Mutational rounds on an Fv against a Cyanophyceae DUF4377 domain-containing protein

Target, DUF4377 domain-containing protein (Cyanophyceae): MLSALLGLGTVAIAACTAPEESAETSPDAEIVTLYVGPEKVECVGVAPQQCLQVRYSLADEYELFYSSINGFNYEPGYEYELIVQKTPVENPPADASSIEWTLVDVGSQTPAETNP
Starting Fv, VH and VL: VH: DVQLQESGPSLVKPSQTLSLTCSVTGDFDENTRSSWIRKFPGNRLEYMGYVVLKWYTKYNPSLKSRISITRDTSKNQYYLDLNSVTTEDTATYYCANGHLEYWGQGTLVTVSA VL: DIVLTQSPATLSVTPGNSVSLSCRASQSVRRNLHWYQQKSHESPRLLIKAASERLSGIPSRFSGSGSGTDFTLSINSVETEDFGMYFCQQNILFSITFGGGTKLEIK

Backbone model:
Amino acid sequence: MLSALLGLGTVAIAACTAPEESAETSPDAEIVTLYVGPEKVECVGVAPQQCLQVRYSLADEYELFYSSINGFNYEPGYEYELIVQKTPVENPPADASSIEWTLVDVGSQTPAETNP
Amino acid sequence: DVQLQESGPSLVKPSQTLSLTCSVTGDFDENTRSSWIRKFPGNRLEYMGYVVLKWYTKYNPSLKSRISITRDTSKNQYYLDLNSVTTEDTATYYCANGHLEYWGQGTLVTVSA
Amino acid sequence: DIVLTQSPATLSVTPGNSVSLSCRASQSVRRNLHWYQQKSHESPRLLIKAASERLSGIPSRFSGSGSGTDFTLSINSVETEDFGMYFCQQNILFSITFGGGTKLEIK
């Protein structure tokens, strides 16, 4: 005759809490630097579109960027250094990005060396 | 157009907090930088830091944790708090907006016992 | 830390003559260099942004040139209202520093 009482330990659920500051951006979202080139190029996402050219460091080559950056007023002929926030999109539509990109700061906006 | 005006004390004692207000009138764009700059005796300029939106800040490392820049968009104001001042913080303080296109008139703050 | 070195520290000129002010960066800032004028008892005034872009309302006798580490502000036919301090400022990816300034004074 052996009675065993098994006490189940309470599973601690780590709660992620946003800061008390603004609700416009979440501290859980990733902050990154983008370098944006002076021209959009034709590209094909879901349909034909114009793509920004971006790089994630000054050592990288430009690559096509199929998303938009919320709050970014792009002007052709300029090179940009941006701080952006990446926010995961819950339940994105099948033909849409799973990442929302939001402008935080324009570090620089410099005319391209070659005249467009 | 945007216009900026600094306000606050002209005299602060060592070890106290220097608190300044920048009042903004005209086309205030809260999506651009709200900055503080100071000019020391001898004409040396130092960029102190900025706030963008309500929460994103960047500070000059030389000021470390002594500096706080905050913004109240409902009042069209932003603020500088500089803690634990010494006589070396005696300077003319400017607020500026955007990419330093618009400057206030400047306010001389003297730190003296 | 990007150091901006301005030379000369003081430049004496007779009105009507032309001058060039130098700003040298300790590392490349590409074209992210800006020029300010500050007259006695006034706040700084932006003259030239992005090395060579003159702001609206700035007289055409002011011009900027350079890229990378070496930059020049030129004033063609200096006028009496041009005397004062001139500062360069760089802003490469959130690193913001000023040069030590050049005082332009009447000879």
């Amino acid at each position: 005759m052996l009675s065993a009482l098994l006490g189940l330990g309470t599973v601690a659920i780590a709660a992620c809490t946003a800061p008390e500051e603004s609700a416009e951006t979440s501290p859980d979202a990733e902050i990154v630097t983008l370098y944006v080139g002076p021209e959009k190029v034709e590209c094909v996402g879901v349909a034909p579109q114009q793509c920004l050219q971006v790089r994630y460091s000054l050592a990288d080559e430009y690559e096509l960027f199929y998303s938009s950056i919320n709050g970014f007023n792009y002007e052709p002929g300029y090179e940009y250094e941006l701080i952006v926030q990446k926010t995961p999109v819950e339940n994105p539509p099948a033909d849409a990005s799973s990442i929302e990109w939001t402008l935080v700061d324009v570090g620089s906006q410099t005319p391209a060396e070659t005249n467009p | 157009d945007v216009q900026l005006q600094e306000s606050g004390p002209s005299l602060v004692k060592p070890s106290q907090t220097l608190s300044l207000t920048c009042s903004v009138t005209g086309d205030f764009d809260e999506n651009t930088r709200s900055s503080w700059i100071r000019k020391f005796p001898g004409n040396r300029l130092e960029y102190m830091g900025y706030v963008v939106l309500k929460w994103y800040t960047k500070y000059n490392p030389s000021l470390k944790s002594r500096i706080s820049i905050t913004r109240d968009t409902s009042k069209n104001q932003y603020y500088l708090d500089l803690n634990s001042v010494t006589t070396e913080d005696t300077a003319t303080y400017y607020c500026a907006n955007g990419h330093l296109e618009y400057w206030g008139q400047g306010t001389l703050v003297t730190v003296s016992a | 830390d990007i150091v901006l070195t301005q030379s000369p520290a003081t430049l004496s000129v007779t009105p009507g003559n032309s001058v060039s002010l130098s700003c040298r960066a300790s590392q490349s800032v590409r074209r992210n260099l800006h020029w300010y004028q500050q007259k006695s008892h006034e706040s700084p005034r932006l003259l030239i942004k992005a090395a060579s872009e003159r702001l609206s309302g700035i007289p055409s006798r002011f011009s900027g040139s350079g890229s990378g580490t070496d930059f020049t502000l030129s004033i063609n036919s200096v006028e009496t209202e041009d005397f004062g301090m001139y500062f360069c400022q760089q802003n490469i990816l959130f690193s913001i520093t000023f040069g030590g300034g050049t005082k332009l004074e009447i000879k």

Every structure and every effect on binding given here was computed from models, and none has been tested by experiment. Residues are numbered sequentially along each chain.

Round 1. The starting design was the template, meaning the best design so far. The mutation was VL N32R, in CDR-L1, where N32 made only slight contact with target S108 and T110. The variant was far less likely to bind, by the model, and the template stayed as it was. R32 could not be placed with any confidence, so its contacts cannot be read. The likely reason is size and charge: arginine is much longer than asparagine and carries a positive charge.

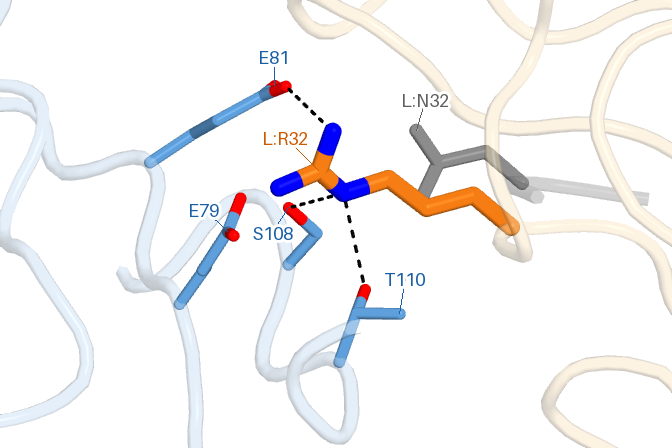
VL N32R, with the old side chain in gray, the new one in orange and target residues E79, E81, S108 and T110 in blue. In every panel, a dashed line is a polar contact in that particular model; only those that persist from model to model count as bonds in the text.

Round 2. VH K58S changed a CDR-H2 residue that had no steady contact with the target. Predicted binding was improved, and the variant became the template. S58 made no steady contact either, but the modeled pose shifted. VH R33 gained an H-bond to the backbone of target G107, VH L53 packed against V104, and VL F94 reached T33, while VL R30 gave up its salt bridge with E81. The contacts at position 58 itself do not explain the gain.

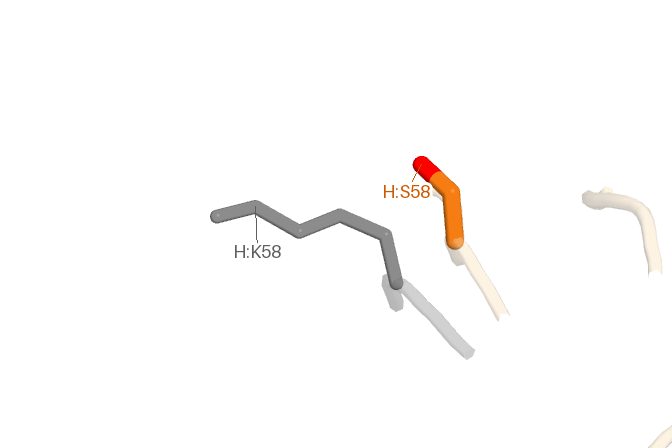
VH K58S, with no target residue close enough to be drawn.

Round 3. Two VL mutations were made together, R30Y in CDR-L1 and F94K in CDR-L3. In the template, R30 formed a salt bridge with target E79 and packed on T110, while F94 lay against T33, E81, I83 and G107. The double mutant ranked far lower, and the template was kept. Neither new side chain had a reliable modeled position. Replacing an aromatic ring with a charged chain beside T33 and I83 may have contributed, but this round alone could not separate the two changes.

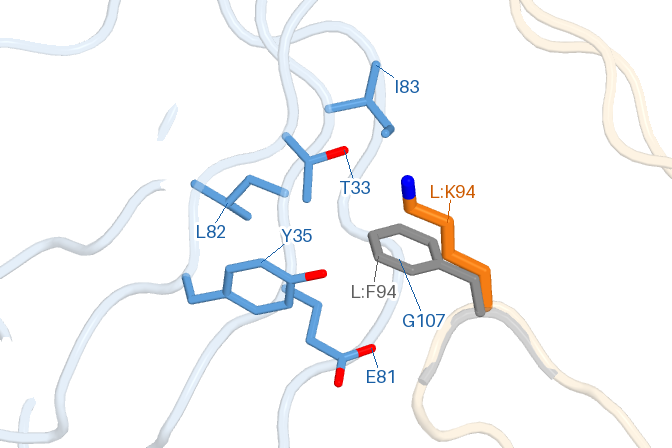
VL F94K laid onto the template's pose, with target residues T33, Y35, E81, L82, I83 and G107.

Round 4. The mutation was VH Y50D, in CDR-H2. Y50 made an H-bond to target D105 and packed against the same residue. Predicted binding was greatly reduced, so the template did not change. The model gave no dependable placement for D50. A plausible cause is charge, since the mutation set one acidic side chain facing another.

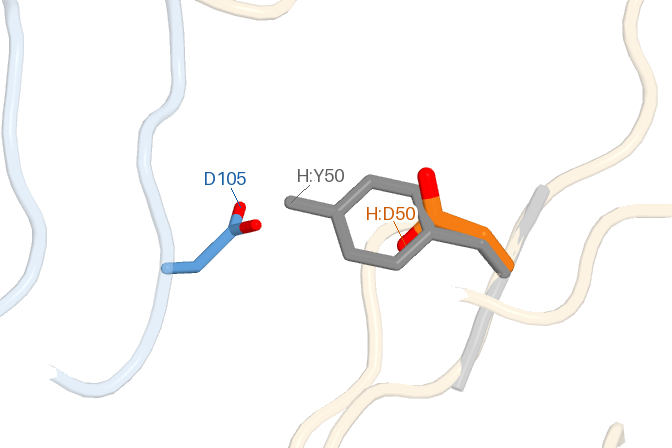
VH Y50D laid onto the template's pose, with target residue D105.

Round 5. VH Y50N was combined with VL F94L. Y50 still held D105 by an H-bond and packing, and F94 still covered T33, E81, I83 and G107. Predicted binding was essentially unchanged, and the template was retained. N50 only grazed D105. L94 kept its packing on T33, E81 and I83 and made a backbone H-bond to E81. In a shifted pose, VL N32 gained an H-bond to S108 and VL I92 packed on L58, but VH R33 and VL N91 lost their H-bonds to the backbone of G107, and VL S67 lost its H-bond to E113. Leucine is also hydrophobic, which may be why much of the packing at position 94 survived.

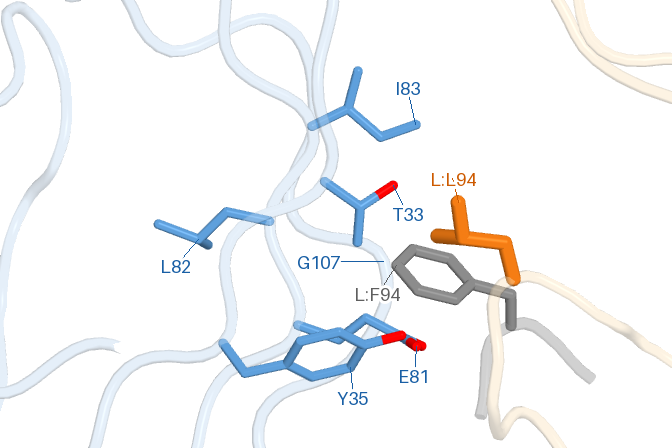
VL F94L, with target residues T33, Y35, E81, L82, I83 and G107.

Round 6. VH Y56I replaced a CDR-H2 tyrosine that packed on target I83 and V104. By the model, the variant was much less likely to bind, and the template carried on. I56 had no trustworthy position. Isoleucine is hydrophobic too, so the loss probably reflects the missing aromatic ring and its larger surface.

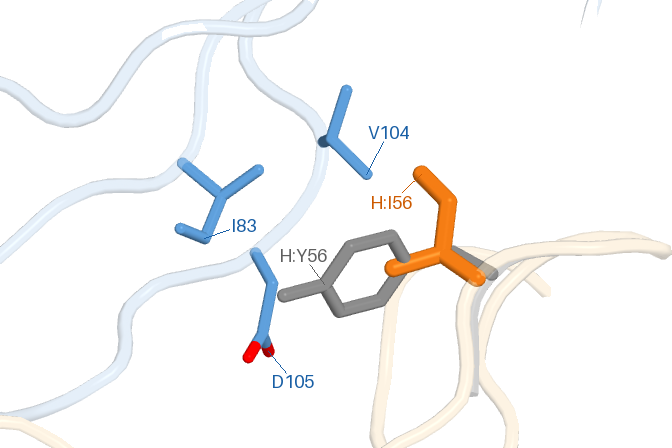
VH Y56I laid onto the template's pose, with target residues I83, V104 and D105.

Round 7. VH Y50W returned to the tyrosine that bonded to and packed on D105. The variant ranked far below the template, which was not replaced. W50 could not be positioned confidently. Tryptophan lacks tyrosine's hydroxyl and is bulkier. Bulk seems the likelier problem, because N50 in round 5 also lost the H-bond, with no predicted penalty in that pairing.

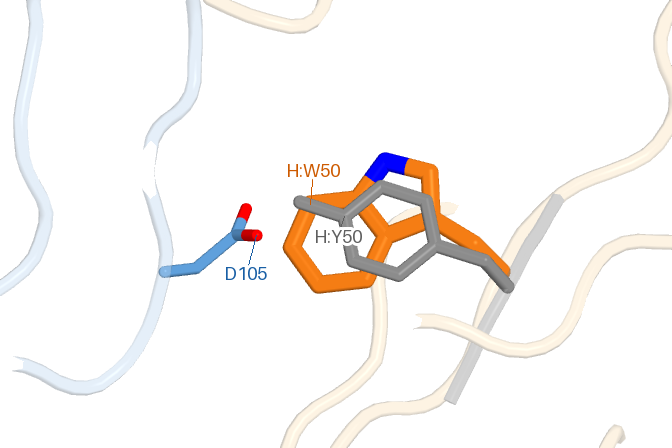
VH Y50W laid onto the template's pose, with target residue D105.

Round 8. VL N91S altered a CDR-L3 side chain that made an H-bond to the backbone of target G107. Predicted binding was reduced, and the template stood. S91 made only faint contact with E81 and G107. As the pose shifted, VL R30 gained a salt bridge with E81 and VH R33 lost its own H-bond to the G107 backbone. Serine's shorter side chain may not reach as asparagine's did, but round 5 lost the same two H-bonds without a predicted cost, so the contacts do not fully account for the result.

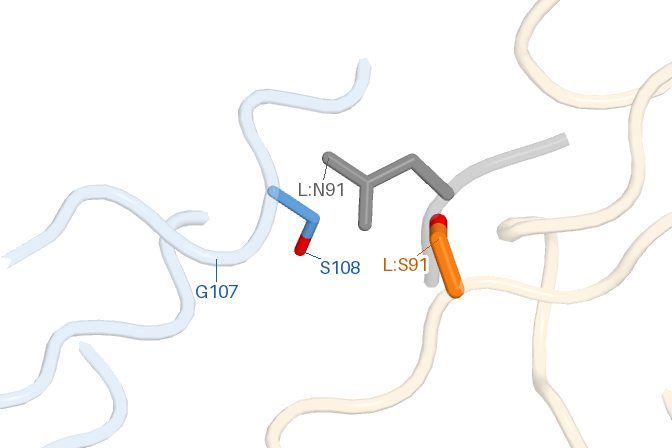
VL N91S, with target residues G107 and S108.

Round 9. Two VL mutations were paired, N32F in CDR-L1 and A50L in CDR-L2. N32 made an H-bond to target T110 and packed on it, and A50 packed on P111. The pair was far less likely to bind, by the model, leaving the template in place. Neither F32 nor L50 had a confident position. Both are larger than the residues they replaced, so crowding is a reasonable guess, but the round cannot say which one mattered.

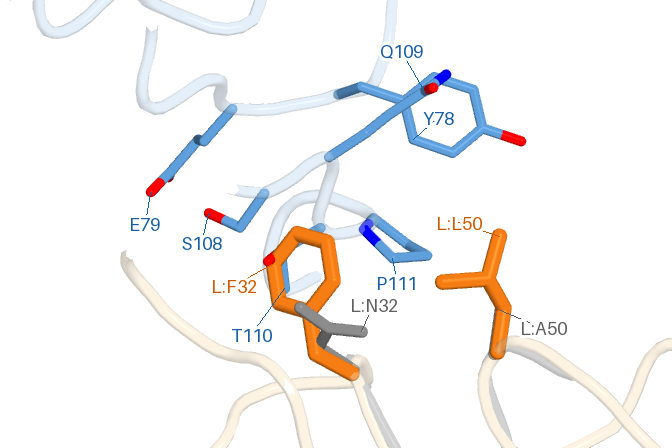
VL N32F and A50L laid onto the template's pose, with target residues Y78, E79, S108, Q109, T110 and P111.

Round 10. VL R31S and VL F94V were introduced together. R31, in CDR-L1, packed on target P111, and F94 covered T33, E81, I83 and G107. The double mutant ranked lower, and the template was kept. S31 just brushed T110, while V94 packed on I83 alone. VL L93 gained packing on E81, but the H-bonds from VH R33 to the G107 backbone and from VL S67 to E113 were lost. Valine's smaller surface may explain the reduced packing at position 94; the share of each mutation in the outcome is unknown.

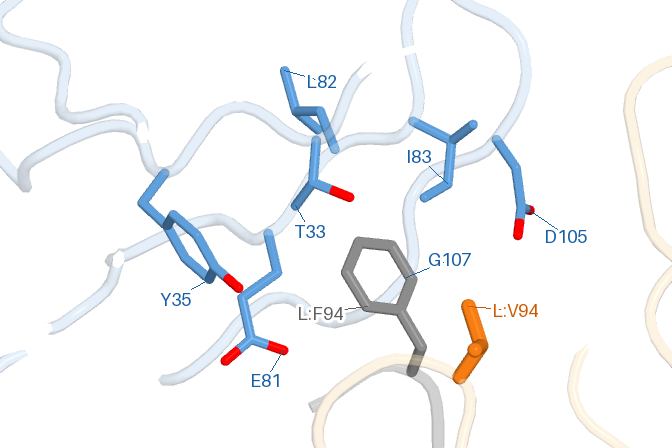
VL F94V, with target residues T33, Y35, E81, L82, I83, D105 and G107.

Round 11. VL R30Y was made alone, at the arginine that formed a salt bridge with target E79 and packed on T110. The variant was about as likely to bind as the template, by the model, and was not carried forward. Y30 made no steady contact, and the shifted pose also lost the VH R33 and VL S67 H-bonds. The salt bridge therefore seems dispensable in the model. Set beside round 3, this points to F94K as the likelier source of that large loss, though a combined effect remains possible.

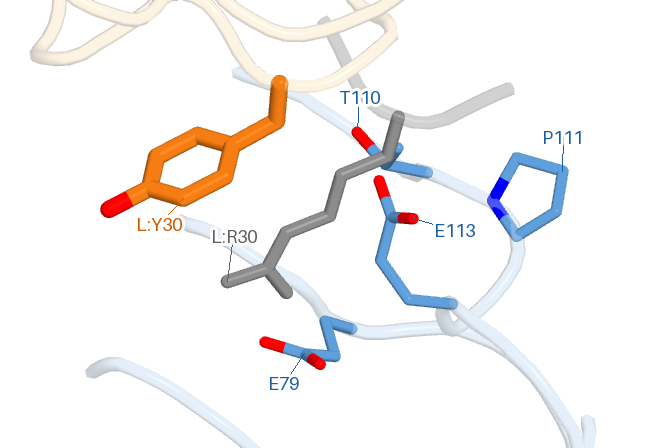
VL R30Y, with target residues E79, T110, P111 and E113.

Round 12. VL I92V trimmed a CDR-L3 side chain that lightly touched target E81, S108 and T110. There was no real change in predicted binding, and the template held. V92 retained only a slight contact with E81. Elsewhere, VH H99 gained packing on G107 and VL R31 moved its packing from P111 to T110, while VL A50 lost P111 and VH R33 lost its H-bond to G107. Since I92 contributed little contact, losing a little of its bulk plausibly cost little.

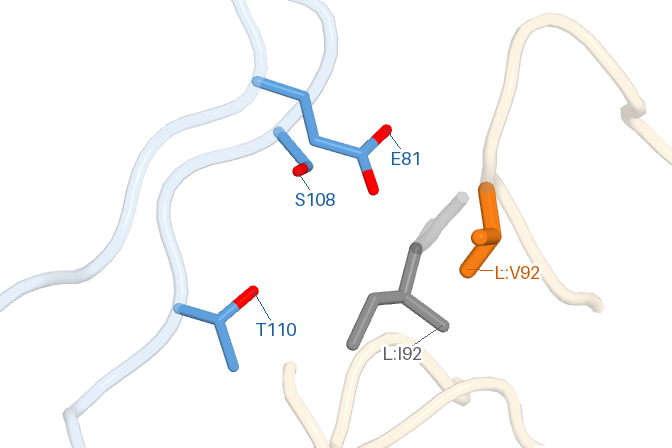
VL I92V, with target residues E81, S108 and T110.

Round 13. VL I92T was joined by VL I96T. I92 had the same light contacts as before, and I96, also in CDR-L3, had no steady contact with the target. The double mutant ranked level with the template, which remained. T92 skimmed E81, T96 touched nothing steadily, and both the VH R33 H-bond to G107 and the VL R31 packing on P111 disappeared. Neither original side chain had much contact to lose, which fits the flat result.

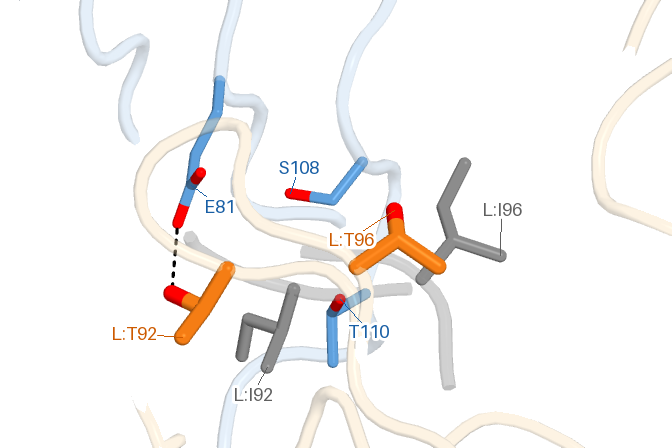
VL I92T and I96T, with target residues E81, S108 and T110.

Round 14. VH K54G removed a CDR-H2 side chain that had no steady contact with the target. The variant was more likely to bind, by the model, and became the template. G54 made no steady contact either, although the pose shifted. As with K58S, the listed contacts offer no explanation for the improvement.

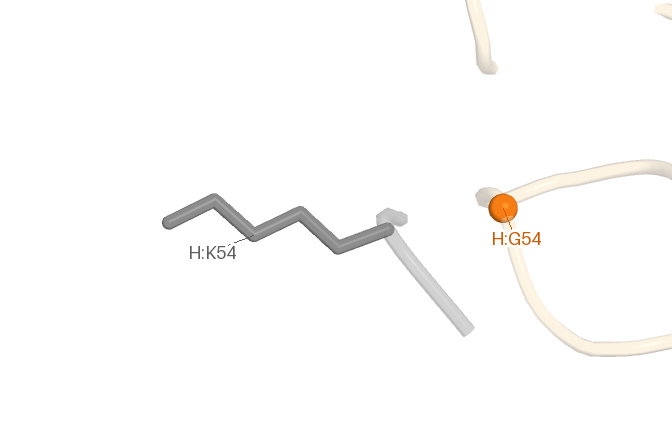
VH K54G, with no target residue close enough to be drawn.

Round 15. VL I92F and VL I96T were combined. In the template, I92 barely met target E81, and I96 had no steady contact. Predicted binding was improved, and this double mutant became the template. F92 packed on L58 and E81, while T96 remained without steady contact. VH V52 also gained packing on V104, and VH H99 on G107. The larger aromatic surface of F92 is a likely contributor, but I96T was not tested alone.

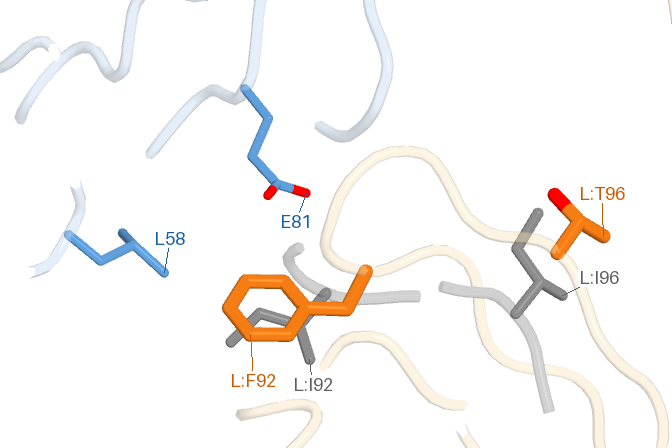
VL I92F and I96T, with target residues L58 and E81.

Round 16. VH T57A was paired with VL F92G. T57, in CDR-H2, had no steady target contact, whereas F92 packed on L58 and E81. The pair ranked far lower, and the template was unchanged. A57 made no steady contact, and G92 scarcely touched E81. VL F94 lost its packing on T33, E81 and L82, while VL L93 took up packing on those same residues. Glycine has no side chain to replace the lost ring, which may explain part of the drop, though T57A cannot be excluded.

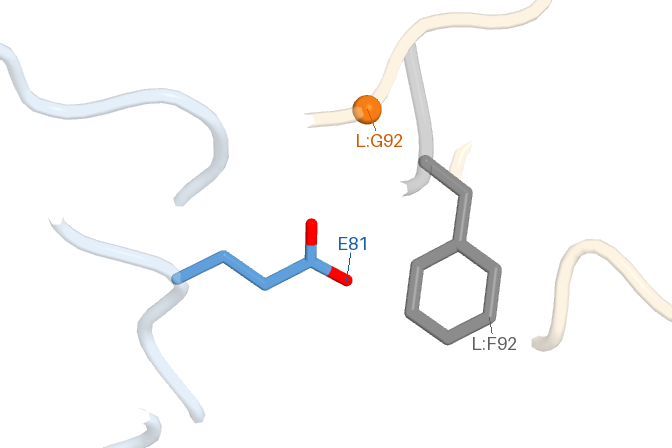
VL F92G, with the old binder laid onto the new pose and target residue E81.

The best design overall was the round 15 variant, carrying VH K54G and K58S with VL I92F and I96T. By the model, it was far more likely to bind than the starting design.

Final Fv, VH and VL: VH: DVQLQESGPSLVKPSQTLSLTCSVTGDFDENTRSSWIRKFPGNRLEYMGYVVLGWYTSYNPSLKSRISITRDTSKNQYYLDLNSVTTEDTATYYCANGHLEYWGQGTLVTVSA VL: DIVLTQSPATLSVTPGNSVSLSCRASQSVRRNLHWYQQKSHESPRLLIKAASERLSGIPSRFSGSGSGTDFTLSINSVETEDFGMYFCQQNFLFSTTFGGGTKLEIK

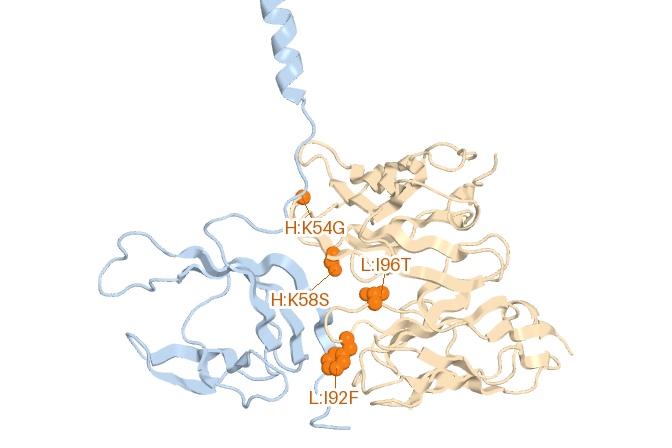
The whole final complex, with the target in pale blue, the binder in pale orange and the side chains that differ from the start as orange spheres.

For this target, the predictions favor a hydrophobic, aromatic-rich surface against T33, L58, I83 and V104, with polar contacts around D105 and G107. VH Y56 should stay aromatic. At VL 94, phenylalanine is the favored choice; leucine was tolerated alongside Y50N, while valine and lysine appeared only in pairs that fared worse. Phenylalanine also looks useful at VL 92, although its gain came with I96T. VH Y50 suits D105, where an acid or a bulkier ring is best avoided. VH R33 pairs with D105 and was never varied, so keeping it is the cautious choice. Asparagine is preferred over serine at VL 91. VL 32 is best kept small and polar, and enlarging VL A50 is a risk not tested separately. VL R30 appears replaceable. Finally, residues without direct contact deserve attention: exchanging the lysines at VH 54 and 58 for small residues was favored, for reasons the contacts do not show.